# Mutating a nanobody against ribonuclease VapC

The target is ribonuclease VapC from Balneolaceae.

Target sequence: MKLLLDTNIVIYFLNGDKRLLSLLDGMEVHLSFITELELLSYPDISDQERVGIEAFLKDSMIHNISREIKEKTIELRKAHKLKLPDCIIAATAILENISLFSADKAFNRVEELSFIDFEV

Starting nanobody, numbered sequentially like the target: EVQLQASGGGLVQAGGSLRLSCAASGRTISNNAMAWFRQAPGKEREFVTAILPIGDRTSYTDSVKGRFTISRDNAKNTVYLEMNSLKPEDTAVYYCATSLKVRLSRNYSESDYNYWGQGTQVTVSS

Here is the predicted structure of the unmutated complex.
């Protein structure tokens, strides 16, 4: 099964959340380029943390910006009170027909989005 | 934007079996939570079973465990309910329902589902 993760889900997984270790086993992990940027730009990343992040990113399918993602992002931002990075992540999930996995309940508002709510 | 068509109901003797189908159109259901509810005459609609899109996660109300099996065929865009060892108390209108919003720990409430099929009648005679 394919899942698109937001940045917070990746952080919880890398921190060893046991529920996520079980749930994500055998899944094809997809990410927005936004998540790659957020993970790698975290201030004061140690070398050990960077190695772990880079290994996770290498095992993931990362979706870069495209014209279609930009157009859908604009539509979502006009229609909903979502932050721009969240609109990019949602647009990517919709266009790729992949469930977004996130703890952010604001995604419930996006009617066309397949969304799996991770209860913290 | 998704439409559900439930079928396969009918009259069956106690101890018998039926297979209900819920065909979806307008959207693929591979990423959806899918459920069966039922409503007996004079009673409120109650949860029967659900199947989630992640893992092998199914749930059943206690009265149907071991007798009913929910399954999904994504290629046919259809969910099934296999009902075995039917009892007169299983007599009800059976409804299928779906949601794009999946809650991993809560999927038993009618409010968790926003698209509903027309019901199909199941009658179990003694």
């Amino acid at each position: 099964m394919k899942l698109l993760l937001d940045t917070n889900i990746v952080i919880y997984f890398l921190n060893g959340d046991k529920r996520l270790l079980s749930l994500l086993d055998g899944m094809e992990v997809h990410l927005s380029f936004i998540t790659e940027l957020e993970l790698l730009s975290y201030p004061d990343i140690s070398d050990q943390e960077r190695v772990g992040i880079e290994a996770f990113l290498k095992d993931s399918m990362i979706h870069n910006i495209s014209r279609e993602i930009k157009e859908k992002t604009i539509e979502l931002r006009k229609a909903h009170k979502l932050k721009l990075p969240d609109c990019i992540i949602a647009a990517t999930a919709i266009l790729e027909n992949i469930s977004l996995f996130s703890a952010d309940k604001a995604f419930n508002r996006v009617e066309e989005l397949s969304f799996i709510d991770f209860e913290v | 934007e998704v439409q559900l068509q439930a079928s396969g109901g009918g009259l069956v003797q106690a101890g018998g079996s039926l297979r209900l189908s819920c065909a979806a159109s307008g959207r693929t259901i591979s990423n959806n939570a899918m459920a069966w509810f039922r409503q007996a005459p004079g009673k409120e609609r109650e949860f029967v079973t659900a199947i989630l899109p992640i893992g092998d996660r199914t749930s059943y109300t206690d009265s149907v465990k071991g007798r009913f099996t929910i399954s999904r065929d994504n290629a046919k865009n259809t969910v099934y309910l296999e009902m075995n060892s039917l009892k007169p108390e299983d007599t009800a209108v059976y409804y299928c329902a779906t949601s794009l919003k999946v809650r991993l720990s809560r999927n038993y409430s009618e409010s968790d589902y926003n698209y509903w099929g027309q019901g199909t009648q199941v009658t179990v005679s003694s």

All structures here, and all verdicts on whether a mutation strengthens, weakens or preserves binding, come from computation rather than measurement.

## N31S

If N31S is engineered into CDR1, the target is predicted to find the nanobody a looser partner. Neither the starting design nor this variant settles into a reliable pose, so no contact can explain the difference. N31 stays.

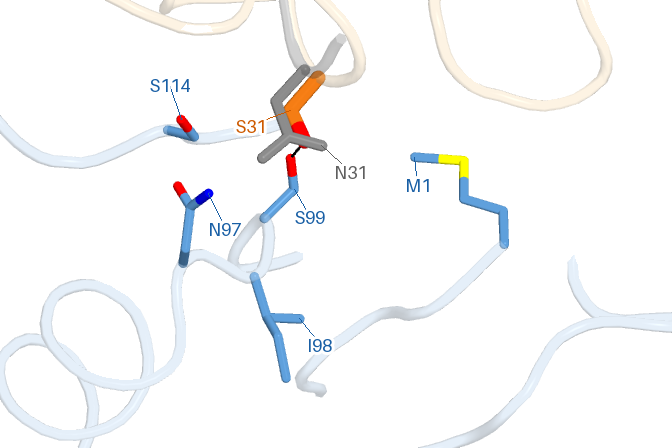
N31S near target M1, N97, I98, S99 and S114, with the old side chain gray, the new one orange and target residues blue. Only one of the repeated predictions is pictured each time, with dashes for its possible hydrogen bonds; a bond that most other predictions lack is treated as absent in the text.

## G55K

With G55K in CDR2, the binder is predicted to bind more readily. A defined pose now emerges, in which K55 lies against target L23 and M27 and hydrogen bonds to the backbone of target D25. Lysine plausibly suits this spot because its hydrocarbon stem can cover nonpolar residues while its tip stays polar. This variant becomes the best design so far.

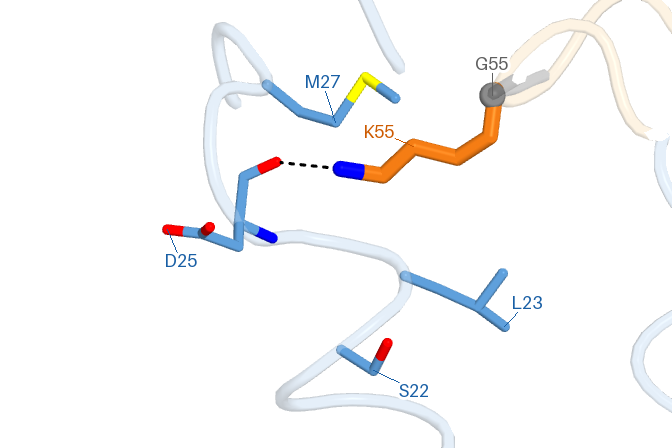
G55K with target S22, L23, D25 and M27.

## L100I, L104W and S105V

One would expect this CDR3 variant to bind far more weakly than the best design so far. Beforehand, L100 rests on target E112 and pairs backbone to backbone with target F115. L104 nestles against target F101, I116 and F118, and S105 hydrogen bonds to target E119.

Afterwards there is no dependable pose. Tryptophan may be too bulky for leucine's place, and valine lacks serine's hydroxyl, but the three effects cannot be separated. None is kept.

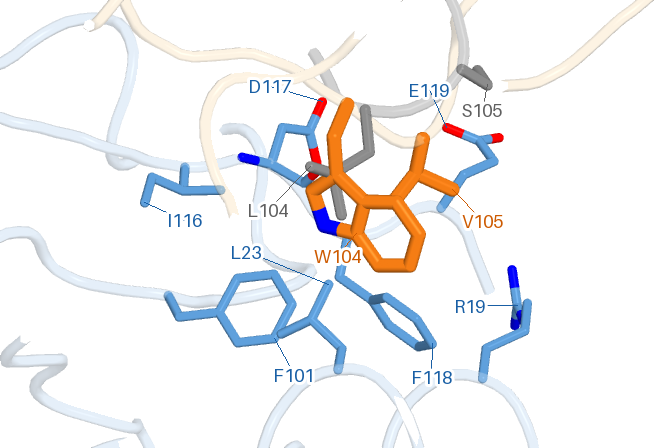
L104W and S105V with target R19, L23, F101 and I116 through E119.

## K55I

Put K55I into the binder, and the target should find it a far looser partner, according to the prediction. The pose becomes uncertain, taking with it the contacts to target L23, M27 and D25. Isoleucine is nonpolar but shorter than lysine and has no polar tip. As glycine also gives no clear pose, reach and hydrogen bonding probably matter here. K55 stays.

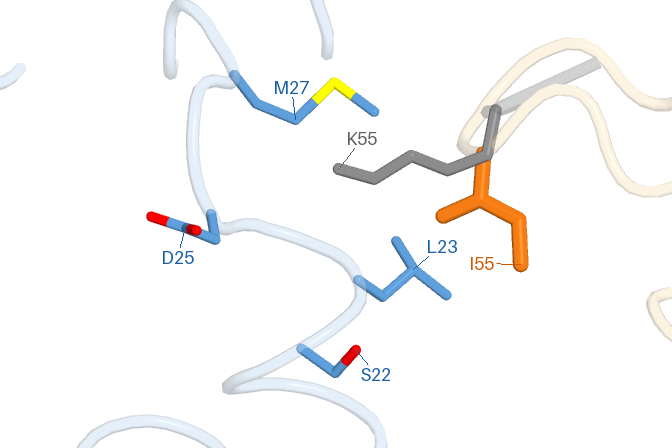
K55I with target S22, L23, D25 and M27.

## R57I

Carrying R57I in CDR2, the binder is predicted to bind much more readily. Both arginine and isoleucine only graze target L23, so the contacts do not explain so large a gain. Removing a long, charged side chain from beside a nonpolar helix residue may help. This variant is the new best design so far.

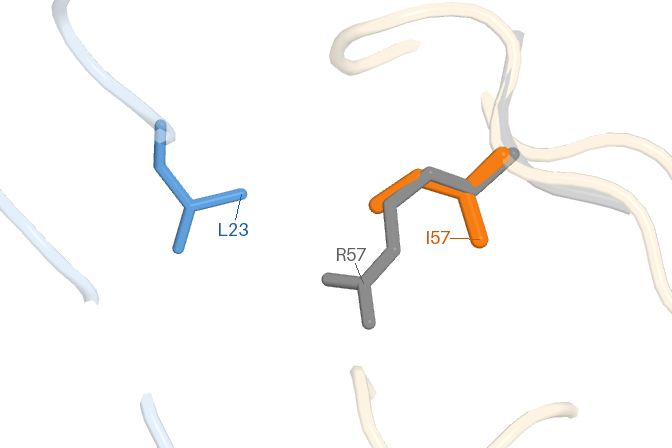
R57I with target L23.

## N31D

The N31D variant is expected to bind more weakly than the best design so far. N31 hydrogen bonds to target S99 and the backbone of target N97, whereas D31 merely brushes these residues, M1 and S114. Binder K55 also loses a hydrogen bond to the backbone of target S22. Aspartate has asparagine's shape but is charged and cannot donate a side-chain hydrogen bond, a likely handicap here. N31 stays.

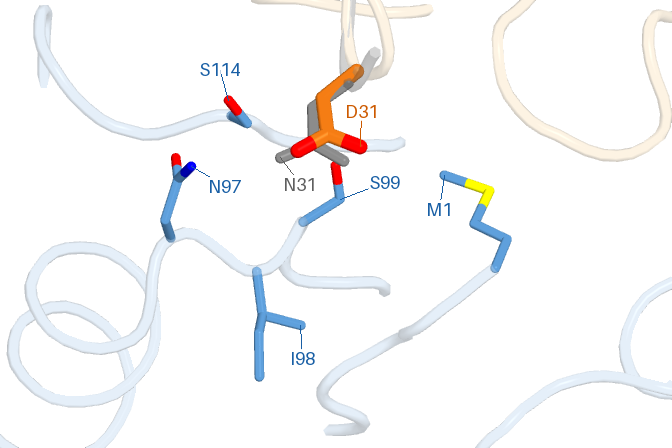
N31D with target M1, N97, I98, S99 and S114.

## I57L

If I57L is introduced, the target is predicted to find the binder an essentially unchanged partner. Leucine skims target L23 just as isoleucine does, suggesting that the exact branching matters little. Binder R103 gains a salt bridge to target E119 without any clear overall benefit. I57 is retained.

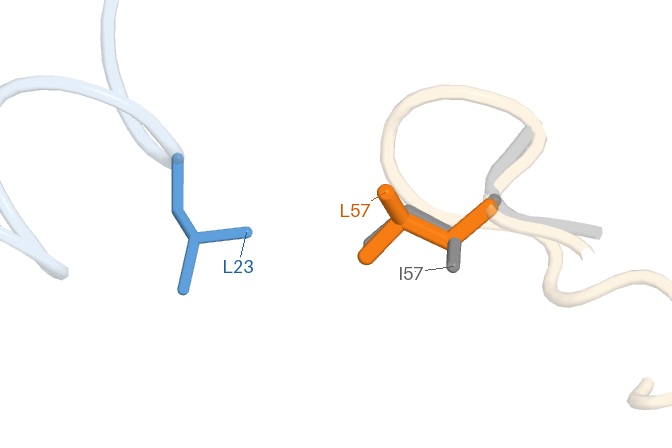
I57L with target L23.

## K101R, V102I and S105D

With these three CDR3 mutations, the binder is modelled as binding less readily. K101 lies along target N108 and F115 and hydrogen bonds to the backbone of target V110 and L113. R101 keeps those bonds and adds one to the N108 backbone, but gives up the packing on F115. I102 preserves valine's backbone pairing with target F115 and D117 and its contact with I116, and also leans on F115.

D105 replaces a hydrogen bond to target E119 with a nearby like charge. Elsewhere, binder N31 trades its bond to target S99 for others to N97 and S114, and K55 loses its bond to target S22. Charge repulsion may contribute, but no mutation is isolated and none is kept.

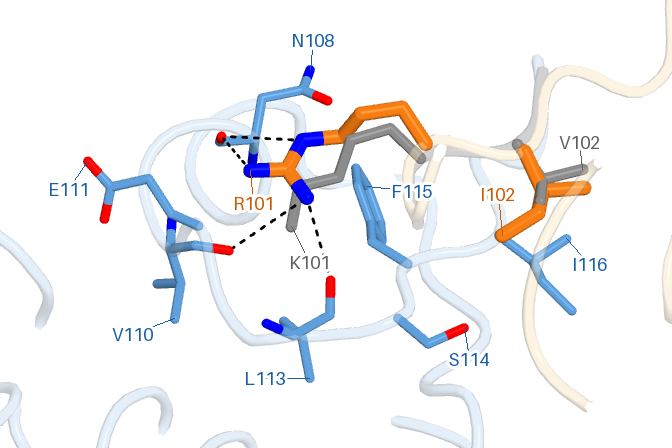
K101R and V102I with target N108, V110, E111 and L113 through I116.

## T28S, N31K and V102M

One would predict this variant to bind more weakly than the best design so far. S28 loses threonine's faint touch on target N97. K31 gives up asparagine's two hydrogen bonds, instead resting on target N97 and bonding through its backbone to S114. M102 makes the same contacts as valine.

The interface also shifts: binder I54 gains packing on target L3 and M27, and K55 bonds to the target L23 backbone, while P53 leaves target M1 and L104 leaves target F118. The cost cannot be pinned on one mutation, and all three are dropped.

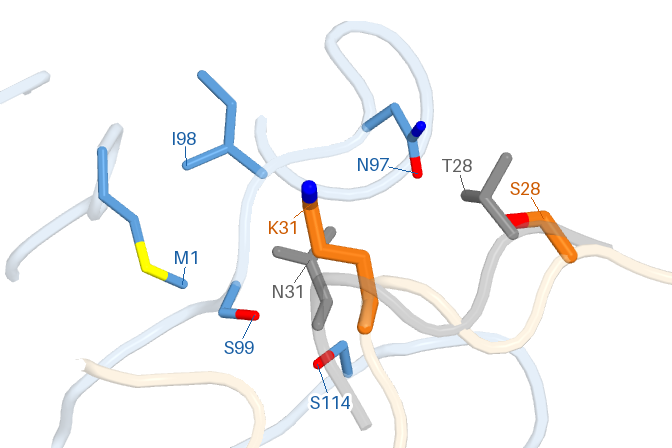
N31K and T28S with target M1, N97, I98, S99 and S114.

## N31Q, L100I and V102D

Engineer in these three mutations, and the target is predicted to find a far looser partner. No reliable pose remains to show N31's hydrogen bonds, L100's packing on target E112, L113 and S114, or the backbone pairing at binder positions 100 and 102. Aspartate would put a charge beside nonpolar target I116, which could be costly. L100I also appears in the earlier triple variant that loses its pose, making it suspect but unproven. None is carried forward.

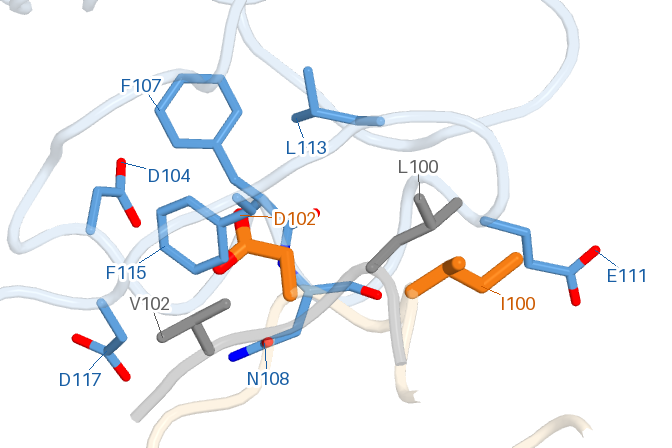
V102D and L100I, laid onto the earlier design's pose, with target D104, F107, N108, E111, L113, F115 and D117.

## N31Y

Bearing N31Y, the binder is predicted to bind far less readily. The ring settles against target M1 and I98, but the hydrogen bonds to target N97 and S99 disappear, as does the bond from binder K55 to target S22. New packing apparently cannot replace the fit of a small amide. N31 stays.

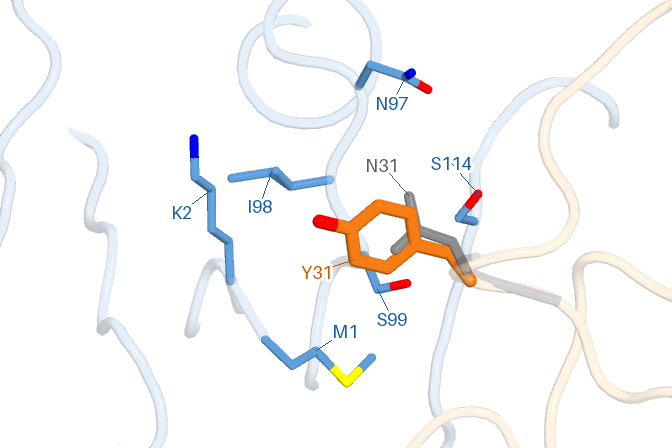
N31Y with target M1, K2, N97, I98, S99 and S114.

## V102M

One would expect V102M alone to bind more weakly than the best design so far. Methionine keeps the backbone bonds to target F115 and D117 and the packing on I116. Binder N31 swaps its bond to target S99 for bonds to N97 and S114, and R103 comes to rest on target E119.

These contacts offer no clear cause. Valine's compact, branched shape favors an extended backbone and may suit this strand pairing better than flexible methionine. V102 stays.

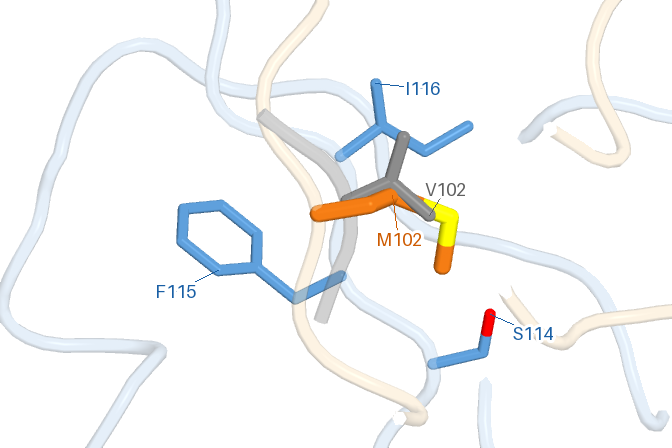
V102M with target S114, F115 and I116.

## R27Y, N31R and R103N

If these three mutations are built in, the target is expected to find the binder a looser partner. Position 27 in CDR1 makes no lasting contact either way. R31 spreads over target N97, I98 and S114 and hydrogen bonds to S114, but loses asparagine's bonds. N103 turns a glancing contact with target D117 and E119 into a hydrogen bond to E119. The result fits a preference for N31, without isolating it, and the variant is set aside.

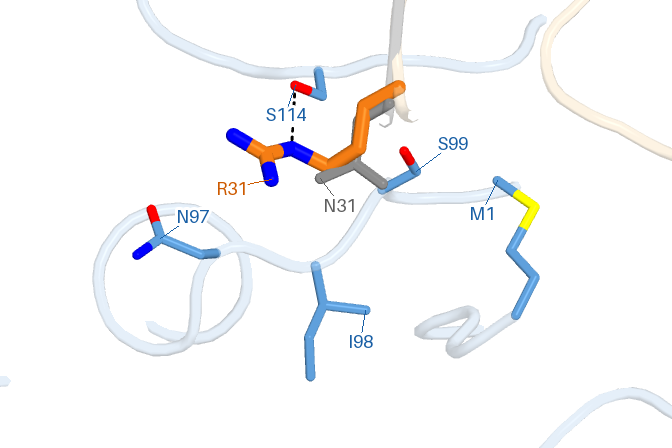
N31R with target M1, N97, I98, S99 and S114.

## T28V

With T28V, the binder is predicted to bind about as before. Valine replaces threonine's hydroxyl with a methyl group and loses the marginal contact with target N97, which evidently contributes little. T28 is retained.

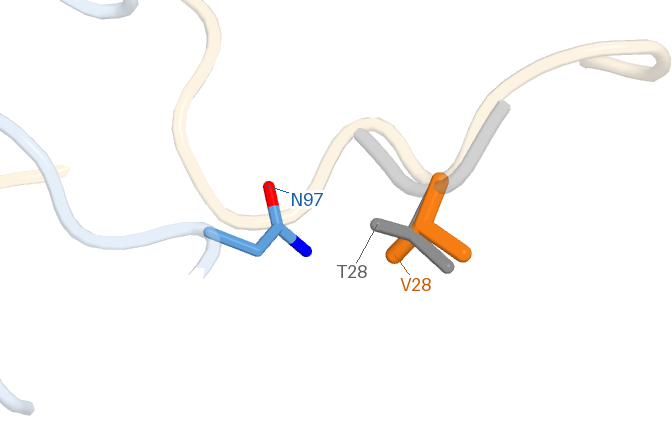
T28V with target N97.

## N32D, L100R and S105D

This variant is expected to bind more tightly than the best design so far. Position 32 in CDR1 has no stable target contact before or after. R100 keeps the backbone pairing with target F115 and the packing on E112 and L113, though not on S114. D105 loses serine's hydrogen bond and only grazes target R19 and E119, while binder N31 loses its bond to target S99.

The contacts do not account for the gain. Arginine's positive charge may complement the acidic target loop containing E111 and E112, but no mutation can take the credit alone. All three enter the new best design so far.

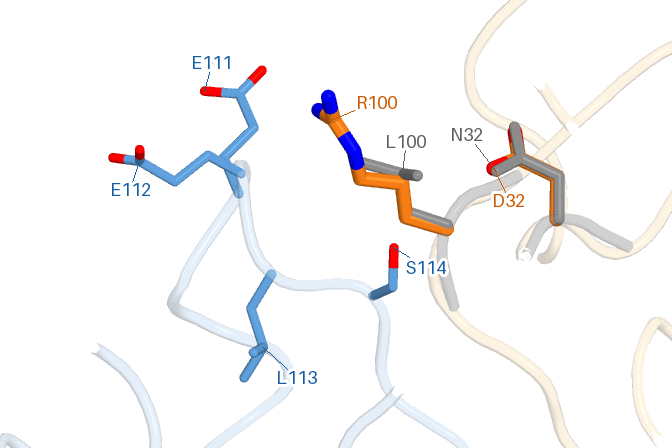
L100R and N32D with target E111, E112, L113 and S114.

## P53F, V102T and Y115F

Add these three mutations, and the target is predicted to find the binder a far looser partner. In CDR2, P53 sits against target M1, which F53 scarcely reaches. T102 retains valine's backbone bonds and contact with target I116. At binder position 115, phenylalanine loses tyrosine's light touch on target E111.

These changes look small for such a drop. Losing proline's rigidity or placing a hydroxyl beside target I116 might contribute. None is kept.

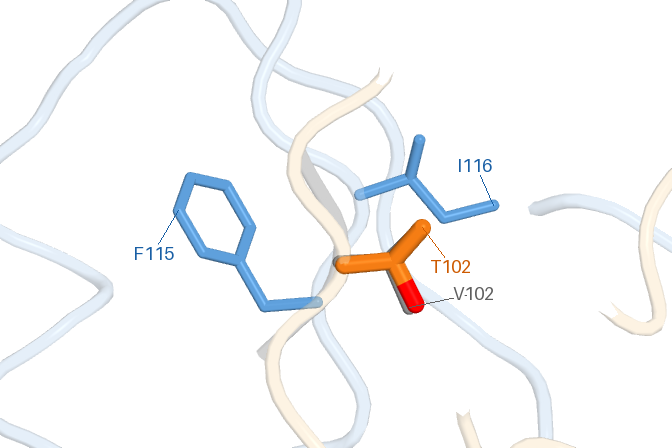
V102T with target F115 and I116.

## R103N

Given R103N alone, the binder is modelled as binding much as before. Arginine just brushes target D117, and asparagine brushes D117 and E119. Despite these acidic neighbors, a positive charge seems unnecessary here. R103 is retained.

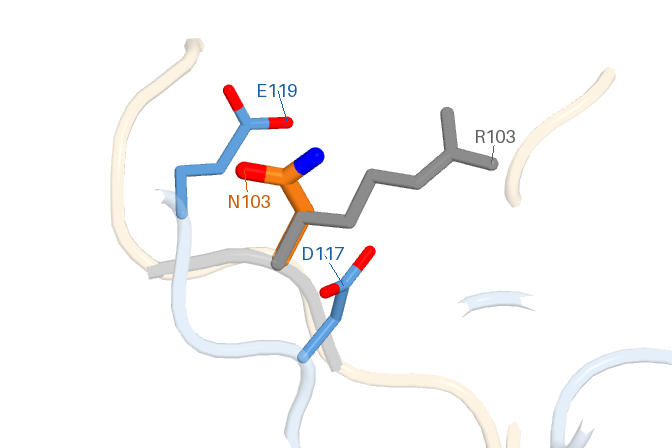
R103N with target D117 and E119.

## S109G

One would expect the S109G variant to bind about as tightly as the best design so far. Neither residue at this CDR3 position makes a persistent target contact, consistent with the hydroxyl being dispensable. S109 is retained.

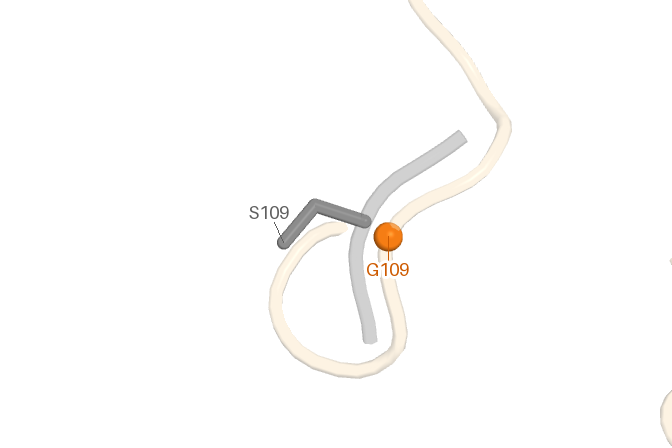
S109G, with no target residue close enough to be drawn.

## The resulting design and the target's preferences

The best design overall carries N32D, G55K, R57I, L100R and S105D. It is predicted to bind far better than the starting nanobody, with a confidently modelled interface.

Final sequence: EVQLQASGGGLVQAGGSLRLSCAASGRTISNDAMAWFRQAPGKEREFVTAILPIKDITSYTDSVKGRFTISRDNAKNTVYLEMNSLKPEDTAVYYCATSRKVRLDRNYSESDYNYWGQGTQVTVSS

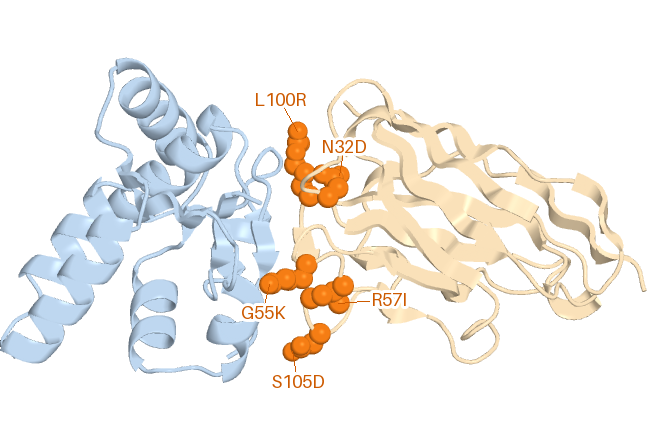
The final complex, with the target pale blue, the binder pale orange and side chains that differ from the start as orange spheres.

The predictions favor a CDR3 that pairs with the target's F115–D117 strand through the backbone of binder positions 100 and 102. Around that pairing, they favor arginine at 100 beside target E112, lysine at 101 reaching the backbone of target V110 and L113, compact valine at 102 against target I116, and leucine at 104 on target F101, I116 and F118. Of these, only position 102 is tested alone.

In CDR2, the predictions favor a long side chain with a polar tip at 55, where lysine spans target L23, M27 and D25, and an aliphatic residue such as isoleucine or leucine at 57. Binder P53 and I54 add nonpolar contact with target M1, L23 and I116. In CDR1, they favor asparagine at 31, bonded to the target N97 backbone; every variant replacing it fares worse.

The predictions argue against glycine or isoleucine at binder position 55, arginine at 57, methionine at 102, and serine, aspartate or tyrosine at 31. Isoleucine at 100 and tryptophan at 104 deserve caution, though they appear only alongside other mutations. Binder positions 28, 103 and 109 tolerate the single substitutions tried, with no clear predicted gain.